Student: How does a small protein grip a helical surface where greasy valine, leucine and tryptophan side chains lie among polar groups that need hydrogen-bond partners? The target is a DNA alkylation repair protein from the Terrabacteria group, possibly a single domain of it, and the binder is a 77-residue helical minibinder.

Target: MQDESLYVRKSVANNLNDISKTHPHLLSKVADQWYGTHPHTDWIIKHAYRTLLKKGDKQALALFGYENADSIQLHDLTCQPKRIVIGESLEFSFYIHSDRDQKIRIEYAIDFVKARGQRHQKVFKITETTIRKNETKSYTRIQSCKDLTTRKHYKGIHTLSVIINGEVKDSLDFQVC

Starting binder: QEYDDDDYQFFQETTNNASRSRARLLRAANRLRRASARAQSGGSSQQQEQALEQLLQEFNALLAELVQDDDDDDDDQ

Structure prediction before any mutation:
Amino acid sequence: MQDESLYVRKSVANNLNDISKTHPHLLSKVADQWYGTHPHTDWIIKHAYRTLLKKGDKQALALFGYENADSIQLHDLTCQPKRIVIGESLEFSFYIHSDRDQKIRIEYAIDFVKARGQRHQKVFKITETTIRKNETKSYTRIQSCKDLTTRKHYKGIHTLSVIINGEVKDSLDFQVC
Amino acid sequence: QEYDDDDYQFFQETTNNASRSRARLLRAANRLRRASARAQSGGSSQQQEQALEQLLQEFNALLAELVQDDDDDDDDQ
């Protein structure tokens, strides 16, 4: 019974997510009616918004309590190694500091080189949490450049950007050889 | 890592009336999604927006049934 209800919620969320790509106002109407009323519909709505949140849509972010990131400072964005071979991984790290209490959504994006030399950005979530005034938080993540059936890697300069509440705070380049 | 987009699944079939209510919700969501995609391809008109609004109202009614069914399951422990 719980597995059946979860499968239904996942499928509904995925359908609403597809709707949000062409008619985001329809998803907004669902959220206006349902968000905050029941944990199962809250879960559906949050997962349905994932594409809009990845795009940094301000209305979507605001729905979930994410305000602008002007009070957040990011520093010491580093990546090691700066040159990797396809199939290897890199480690990147950074610190954030806040001038006020706020809810934060931390993402990173990689501009992947594709077969014809063009670049295609992919956005990854790090966390959703809170930060207090004068608090410093640190983050370290490992990014694999192992080829997948859904994502092949190509040589060239890639850009890694750290995104807080839909706003790019800093970027660095790394080389895939 | 990536967002977990790989959890797409359609729940296909059920064996009772509560499960039939969930199956109807999945079909309504799918109808709304297809109508939304079709409207994007052919442009948007007042008739298309009104049709989408009616499909949304049906979806919302069935979503209310999902919430009721899930609450009944929780009450049964």

Tutor: It has to cover the nonpolar patches without stranding their polar neighbours away from water. Every structure and outcome we discuss is computed, and none is confirmed by experiment. Each step makes substitutions in the binder and is compared with the running best.

Student: Take D7N with L63H. Binder Asp7 grazes target Asn14, and Leu63 rests against target Trp34 and Thr41. What happens?

Tutor: Predicted affinity is far lower, and no reliable bound arrangement emerges. A polar histidine may suit the tryptophan surface poorly, though the two substitutions aren't separated.

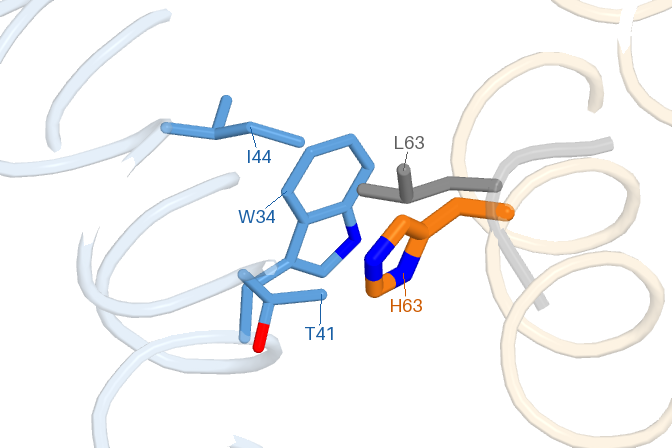
L63H near target Trp34, Thr41 and Ile44, with the old side chain gray, the new one orange and target residues blue. Only one of the repeated predictions is pictured each time, with dashes for its possible hydrogen bonds; the description keeps to bonds found in a majority of the models.

Student: What about Y8F, R33H and L63V? Tyr8 leans on target Asn14, Arg33 hydrogen-bonds to target Asn15 and touches Asp18 and Ile19, and Leu63 sits as before.

Tutor: That scores far below the start. The binder can't be placed with confidence, so contacts can't tell us which substitution is responsible.

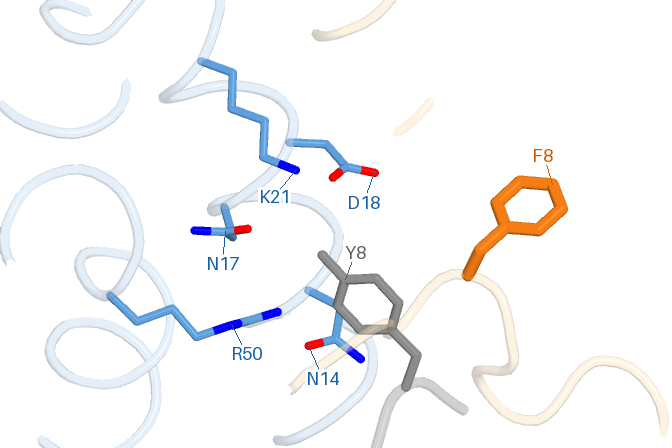
Y8F, laid onto the earlier pose, near target Asn14, Asn17 and Asp18.

Student: Suppose R33H comes with Q12E and A29S. Binder Gln12 has no stable partner, and Ala29, in helix 2, lies against target Asn15.

Tutor: Predicted affinity is higher, and all three enter the running best. Ser29 hydrogen-bonds to target Asn15, while His33 bonds to Asn15 and Asp18 and still covers Ile19. The binder shifts, its Asn30 also bonding to Asn15 as helix 1 loses some contacts. This polar network plausibly explains the gain, but no substitution earns the credit alone.

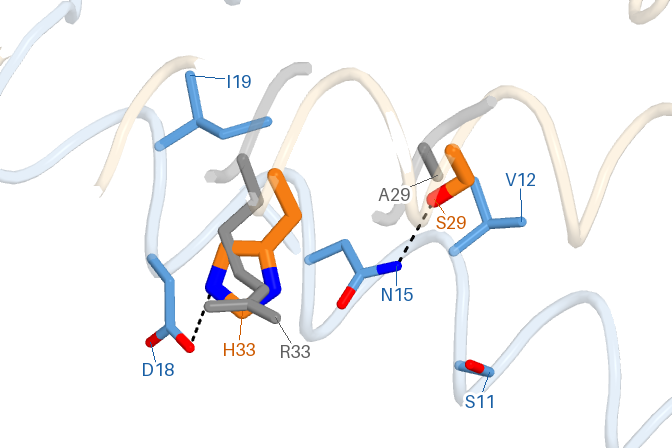
R33H and A29S beside target Asn15, Asp18 and Ile19.

Student: Next come L32A, N60Y and A64K. Leu32 covers target Ile19; in helix 3, Asn60 hydrogen-bonds to target Gln33 and Trp34, and Ala64 touches that tryptophan.

Tutor: Together they are expected to reduce affinity sharply. In a shifted pose, Tyr60 meets target Val30 and Trp34 without those hydrogen bonds, Ala32 hardly reaches Ile19, and Lys64 finds no lasting partner. Any of these losses could contribute.

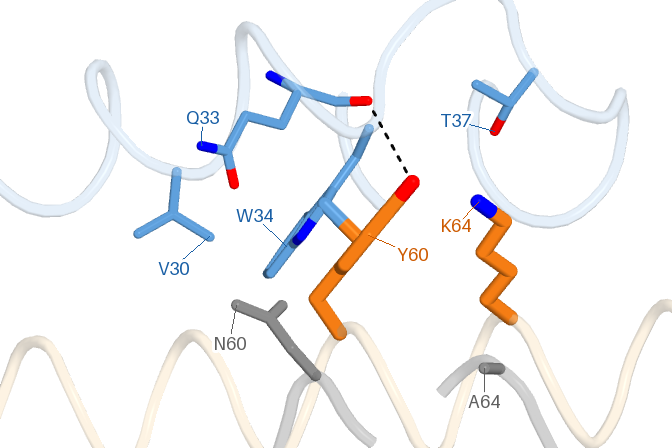
N60Y and A64K near target Val30, Gln33 and Trp34.

Student: And A39I, E49D and N60E? Ala39 and Glu49 only brush target His23 and His25, respectively, while Asn60 has its bonds to Gln33 and Trp34.

Tutor: The variant scores far below the running best, with no dependable binding geometry. Partly burying a charge in place of the neutral amide might be costly, but that is a guess.

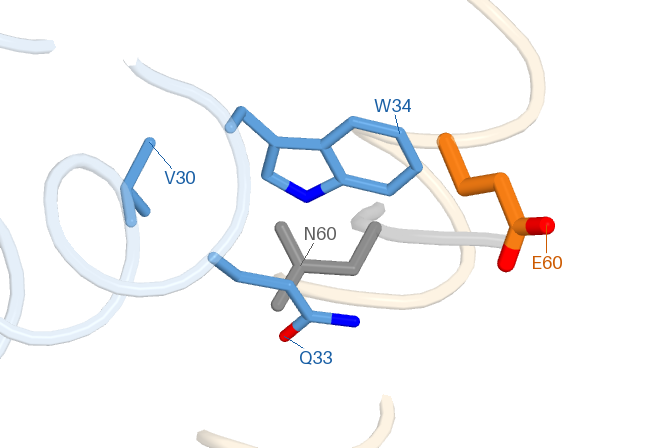
N60E beside target Val30, Gln33 and Trp34.

Student: How does D70Y fare alone? Asp70, late in helix 3, touches and hydrogen-bonds to target His40.

Tutor: Predicted affinity is lower. The pose moves, and Tyr70 bonds to target Ser5 while lying against His38 and His40. Those contacts apparently don't make up for the lost hydrogen bond to His40.

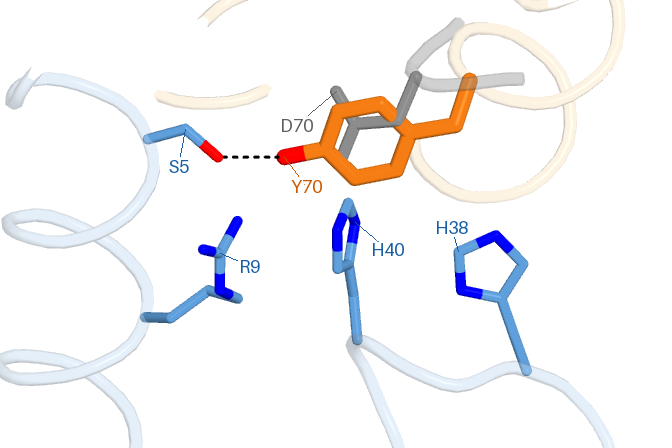
D70Y among target Ser5, His38 and His40.

Student: Then consider D70S at that same His40 contact, with E49D at the fringe near target His25.

Tutor: Predicted affinity is essentially unchanged, so the running best stays. Asp49 has no regular contact, and Ser70 keeps the bond to His40, suggesting that this bond matters more than the charge.

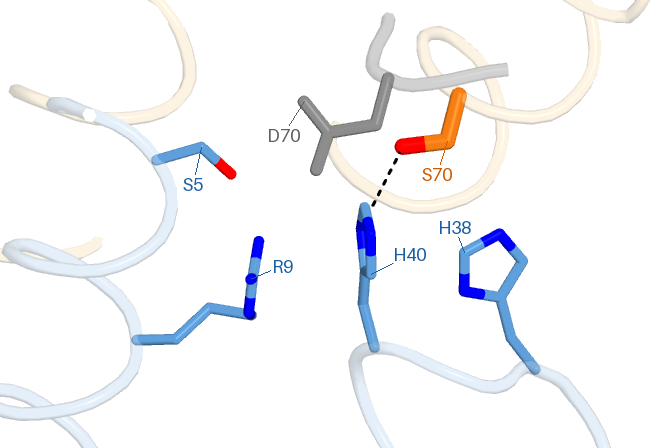
D70S near target Ser5, Arg9 and His40.

Student: What of Y3R and Y8L in helix 1? Neither tyrosine holds a steady target contact in the running best.

Tutor: The pair is expected to enhance affinity, and both are carried forward. Neither Arg3 nor Leu8 engages the target consistently, so the contacts don't explain the gain.

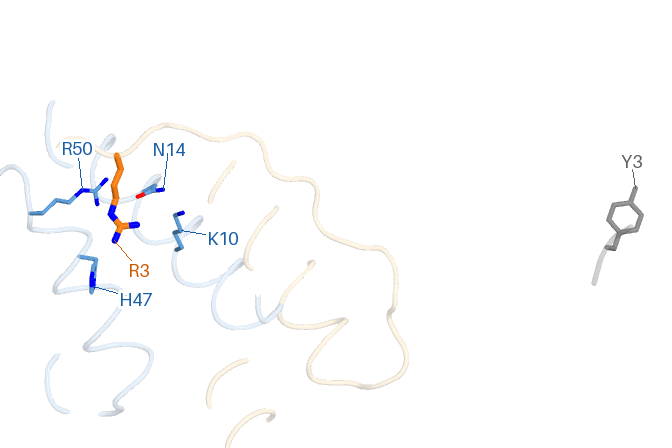
Y3R, with the old binder laid onto the new pose, near target Lys10, Asn14, His47 and Arg50.

Student: Now L32N and L56W. These leucines rest on target Ile19 and Lys29, respectively.

Tutor: Predicted affinity is much lower. Asn32 merely skims target Asn15, and Trp56 lies on Leu26 and Lys29. The binder moves, gaining salt bridges through helix 1 while its Leu25 and Ser29 leave target Val12. Lost nonpolar contact, added bulk or both may unseat helix 2.

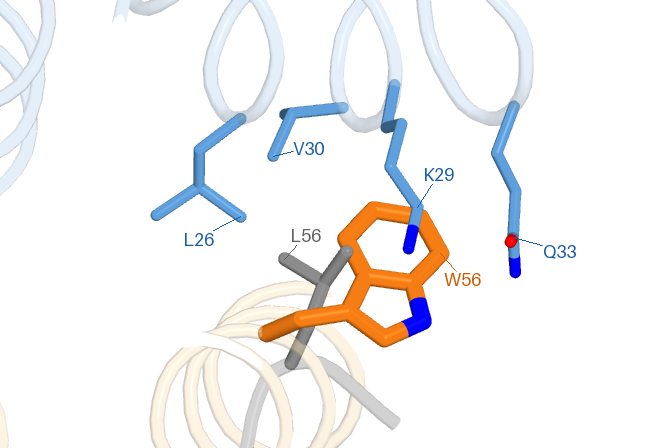
L56W beside target Leu26, Lys29 and Val30.

Student: How about R3K with N60I? Arg3 has no fixed partner, and Asn60 still bonds to target Gln33 and Trp34.

Tutor: This step scores far below the running best and yields no trustworthy pose. Isoleucine's side chain cannot hydrogen-bond. Tyrosine, glutamate and isoleucine here all accompany large losses, which points to a need for asparagine, although each comes with other substitutions.

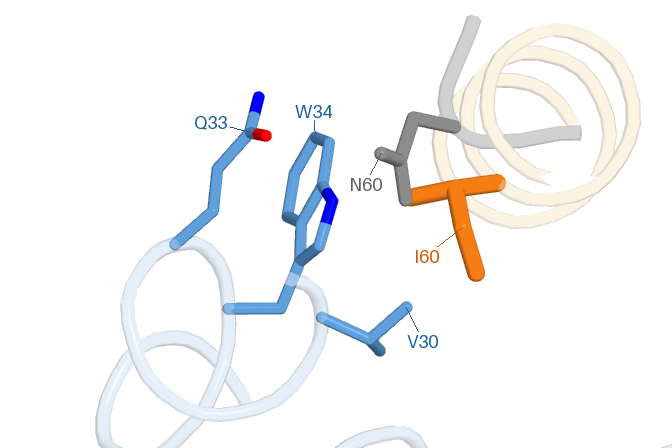
N60I near target Val30, Gln33 and Trp34.

Student: And R3K with S19A and F59L? Binder Ser19 lightly touches target Glu4, while Phe59 sits among target Val12, Leu16 and Val30.

Tutor: They are expected to reduce affinity greatly. Leu59 retains Leu16 and Val30 but misses Val12, and Lys3 and Ala19 make no persistent contact. As the pose changes, binder Arg22 and Leu25 lose packing too. The phenyl ring may be needed to span this hydrophobic patch, though its effect isn't isolated.

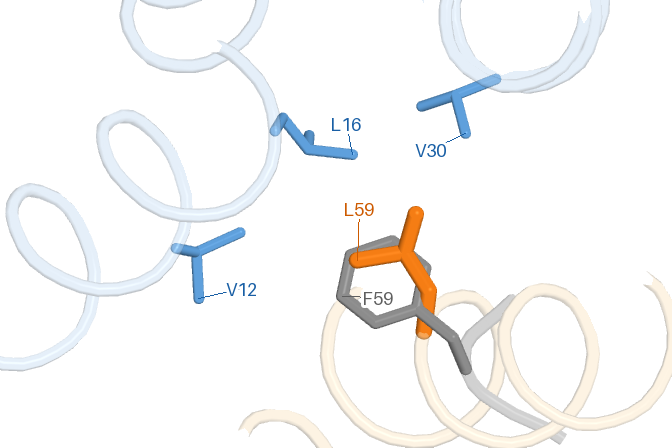
F59L among target Val12, Leu16 and Val30.

Student: What does R22Y do? Arg22, in helix 2, forms a salt bridge with target Glu4 and lies along Ser5 and Val8.

Tutor: It scores below the running best. Tyr22 keeps contact with Ser5 and Val8 and hydrogen-bonds to the serine, but a neutral ring cannot replace the salt bridge, which is the likely cost. Binder Asp71 also loses its bond to target His38.

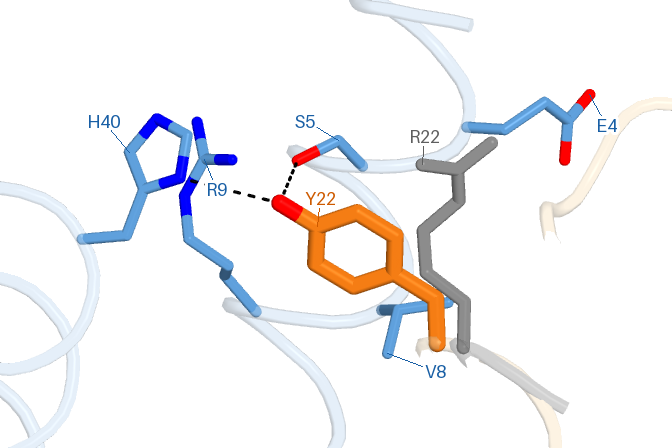
R22Y beside target Glu4, Ser5 and Val8.

Student: Suppose R22Y is paired with L26M. Binder Leu26 only just reaches target Tyr7, Val8, Ser11 and Val12.

Tutor: Predicted affinity is far lower than for the running best. Tyr22 behaves as before, and Met26 settles against Tyr7, Val8 and Ser11. The drop exceeds that of R22Y alone, so methionine seems harmful in this setting, for reasons its closer packing doesn't reveal.

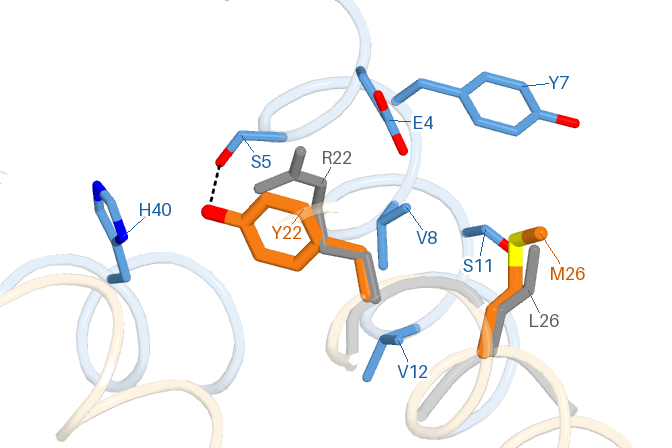
R22Y and L26M near target Ser5, Tyr7, Val8 and Ser11.

Student: Take S29T and L52K. Ser29 touches target Val12 and bonds to Asn15; Leu52 lies against target His23 and Leu26.

Tutor: That is expected to reduce affinity. Lys52 keeps the same neighbours, but Thr29 loses the Asn15 bond and only grazes target Val8 and Ser11. The pose shifts, parting binder Arg22 from target Glu4. Perhaps threonine's extra methyl fits badly, or lysine's charge is unwelcome beside a leucine.

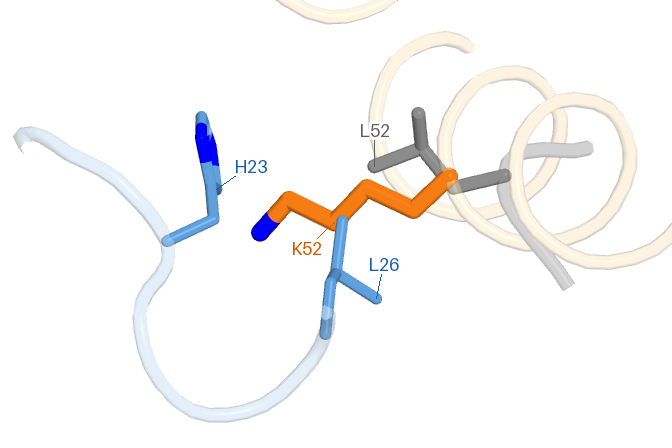
L52K beside target His23 and Leu26.

Student: What about H33Y and E49R? His33 bonds to target Asn15 and Asp18 and covers Ile19, while Glu49 skirts target His23 and His25.

Tutor: The pair scores below the running best. Tyr33 rests on Asp18 and Ile19 without hydrogen bonds, Arg49 has no stable partner, and binder Ser36 loses its bonds to target Thr22 and His23. A thinner polar network is the probable cause.

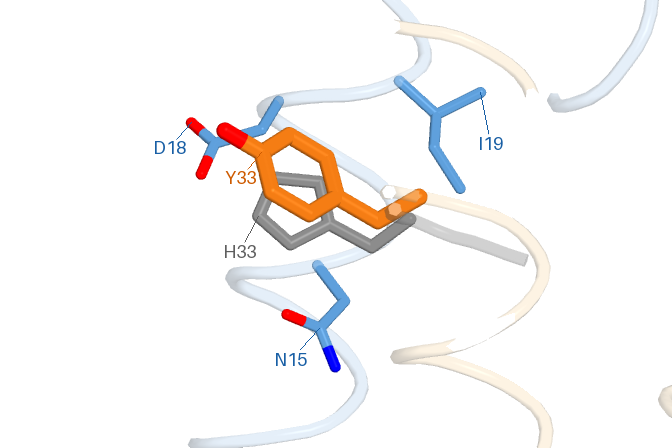
H33Y near target Asn15, Asp18 and Ile19.

Student: And L63M alone, where leucine meets target Trp34 and Thr41?

Tutor: It scores about level with the running best, so leucine stays. Met63 covers the same residues, suggesting that a similarly sized nonpolar chain suffices. The earlier histidine and valine may have been too polar and too short, though neither appears alone.

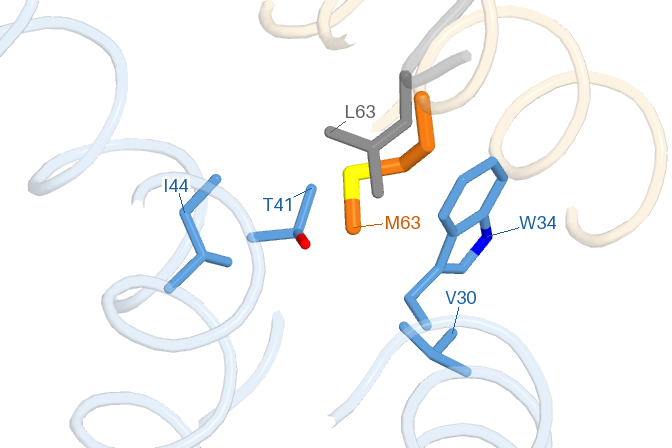
L63M beside target Trp34, Thr41 and Ile44.

Student: How does D70E fare? Asp70 still touches and hydrogen-bonds to target His40.

Tutor: Predicted affinity is higher, and this becomes the running best. Glu70 bonds to both His40 and target Ser5. Its extra methylene probably lets it bridge them, whereas serine bonds only to His40 and tyrosine only to Ser5.

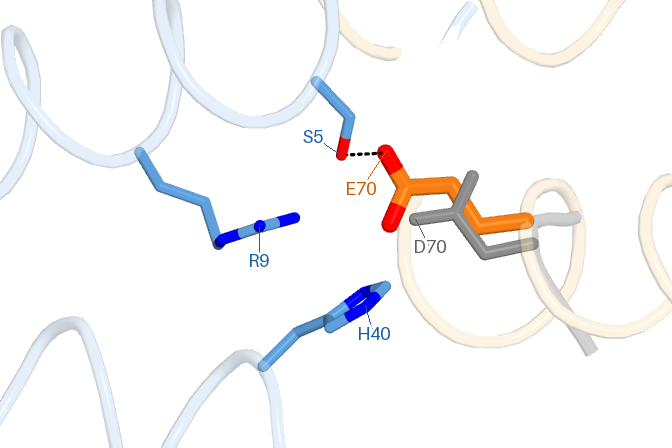
D70E among target Ser5, Arg9 and His40.

Student: Which design is best overall?

Tutor: That one, carrying Y3R, Y8L, Q12E, A29S, R33H and D70E. It scores far above the start, and its interface is predicted with confidence.

Final binder: QERDDDDLQFFEETTNNASRSRARLLRASNRLHRASARAQSGGSSQQQEQALEQLLQEFNALLAELVQDEDDDDDDQ

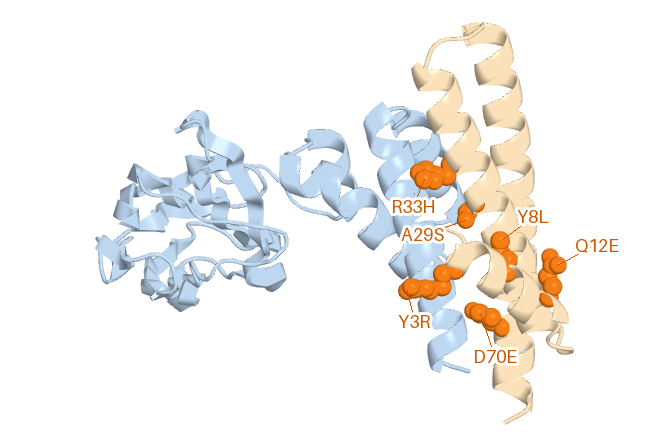
The whole final complex, with the target pale blue, the binder pale orange and side chains that differ from the start as orange spheres.

Student: So what does this target want from a binder?

Tutor: The predictions favor an interface carried by helices 2 and 3; the benefit from Y3R and Y8L in helix 1 remains unexplained. For nonpolar cover, binder Phe59 spans target Val12, Leu16 and Val30. Binder leucines 25, 32, 52 and 56 pack around target Val12, Ile19 and Leu26, and leucine or methionine at 63 meets target Trp34.

For the polar groups, they favor partners with suitable reach. Binder Ser29, Asn30 and His33 surround target Asn15, with the histidine also serving Asp18. Binder Ser36 bonds to target Thr22 and His23, Asn60 to target Gln33 and Trp34, and Glu70 to target Ser5 and His40, while Arg22 pairs with target Glu4.

The clearest things to avoid are tyrosine at binder position 22 or 70, and methionine at 26 alongside Tyr22. Less certainly, because those substitutions come in groups, the predictions disfavor replacing Asn60, shrinking Phe59 or Leu32, enlarging Ser29, His33 or Leu56, and putting polar side chains at 32, 52 or 63.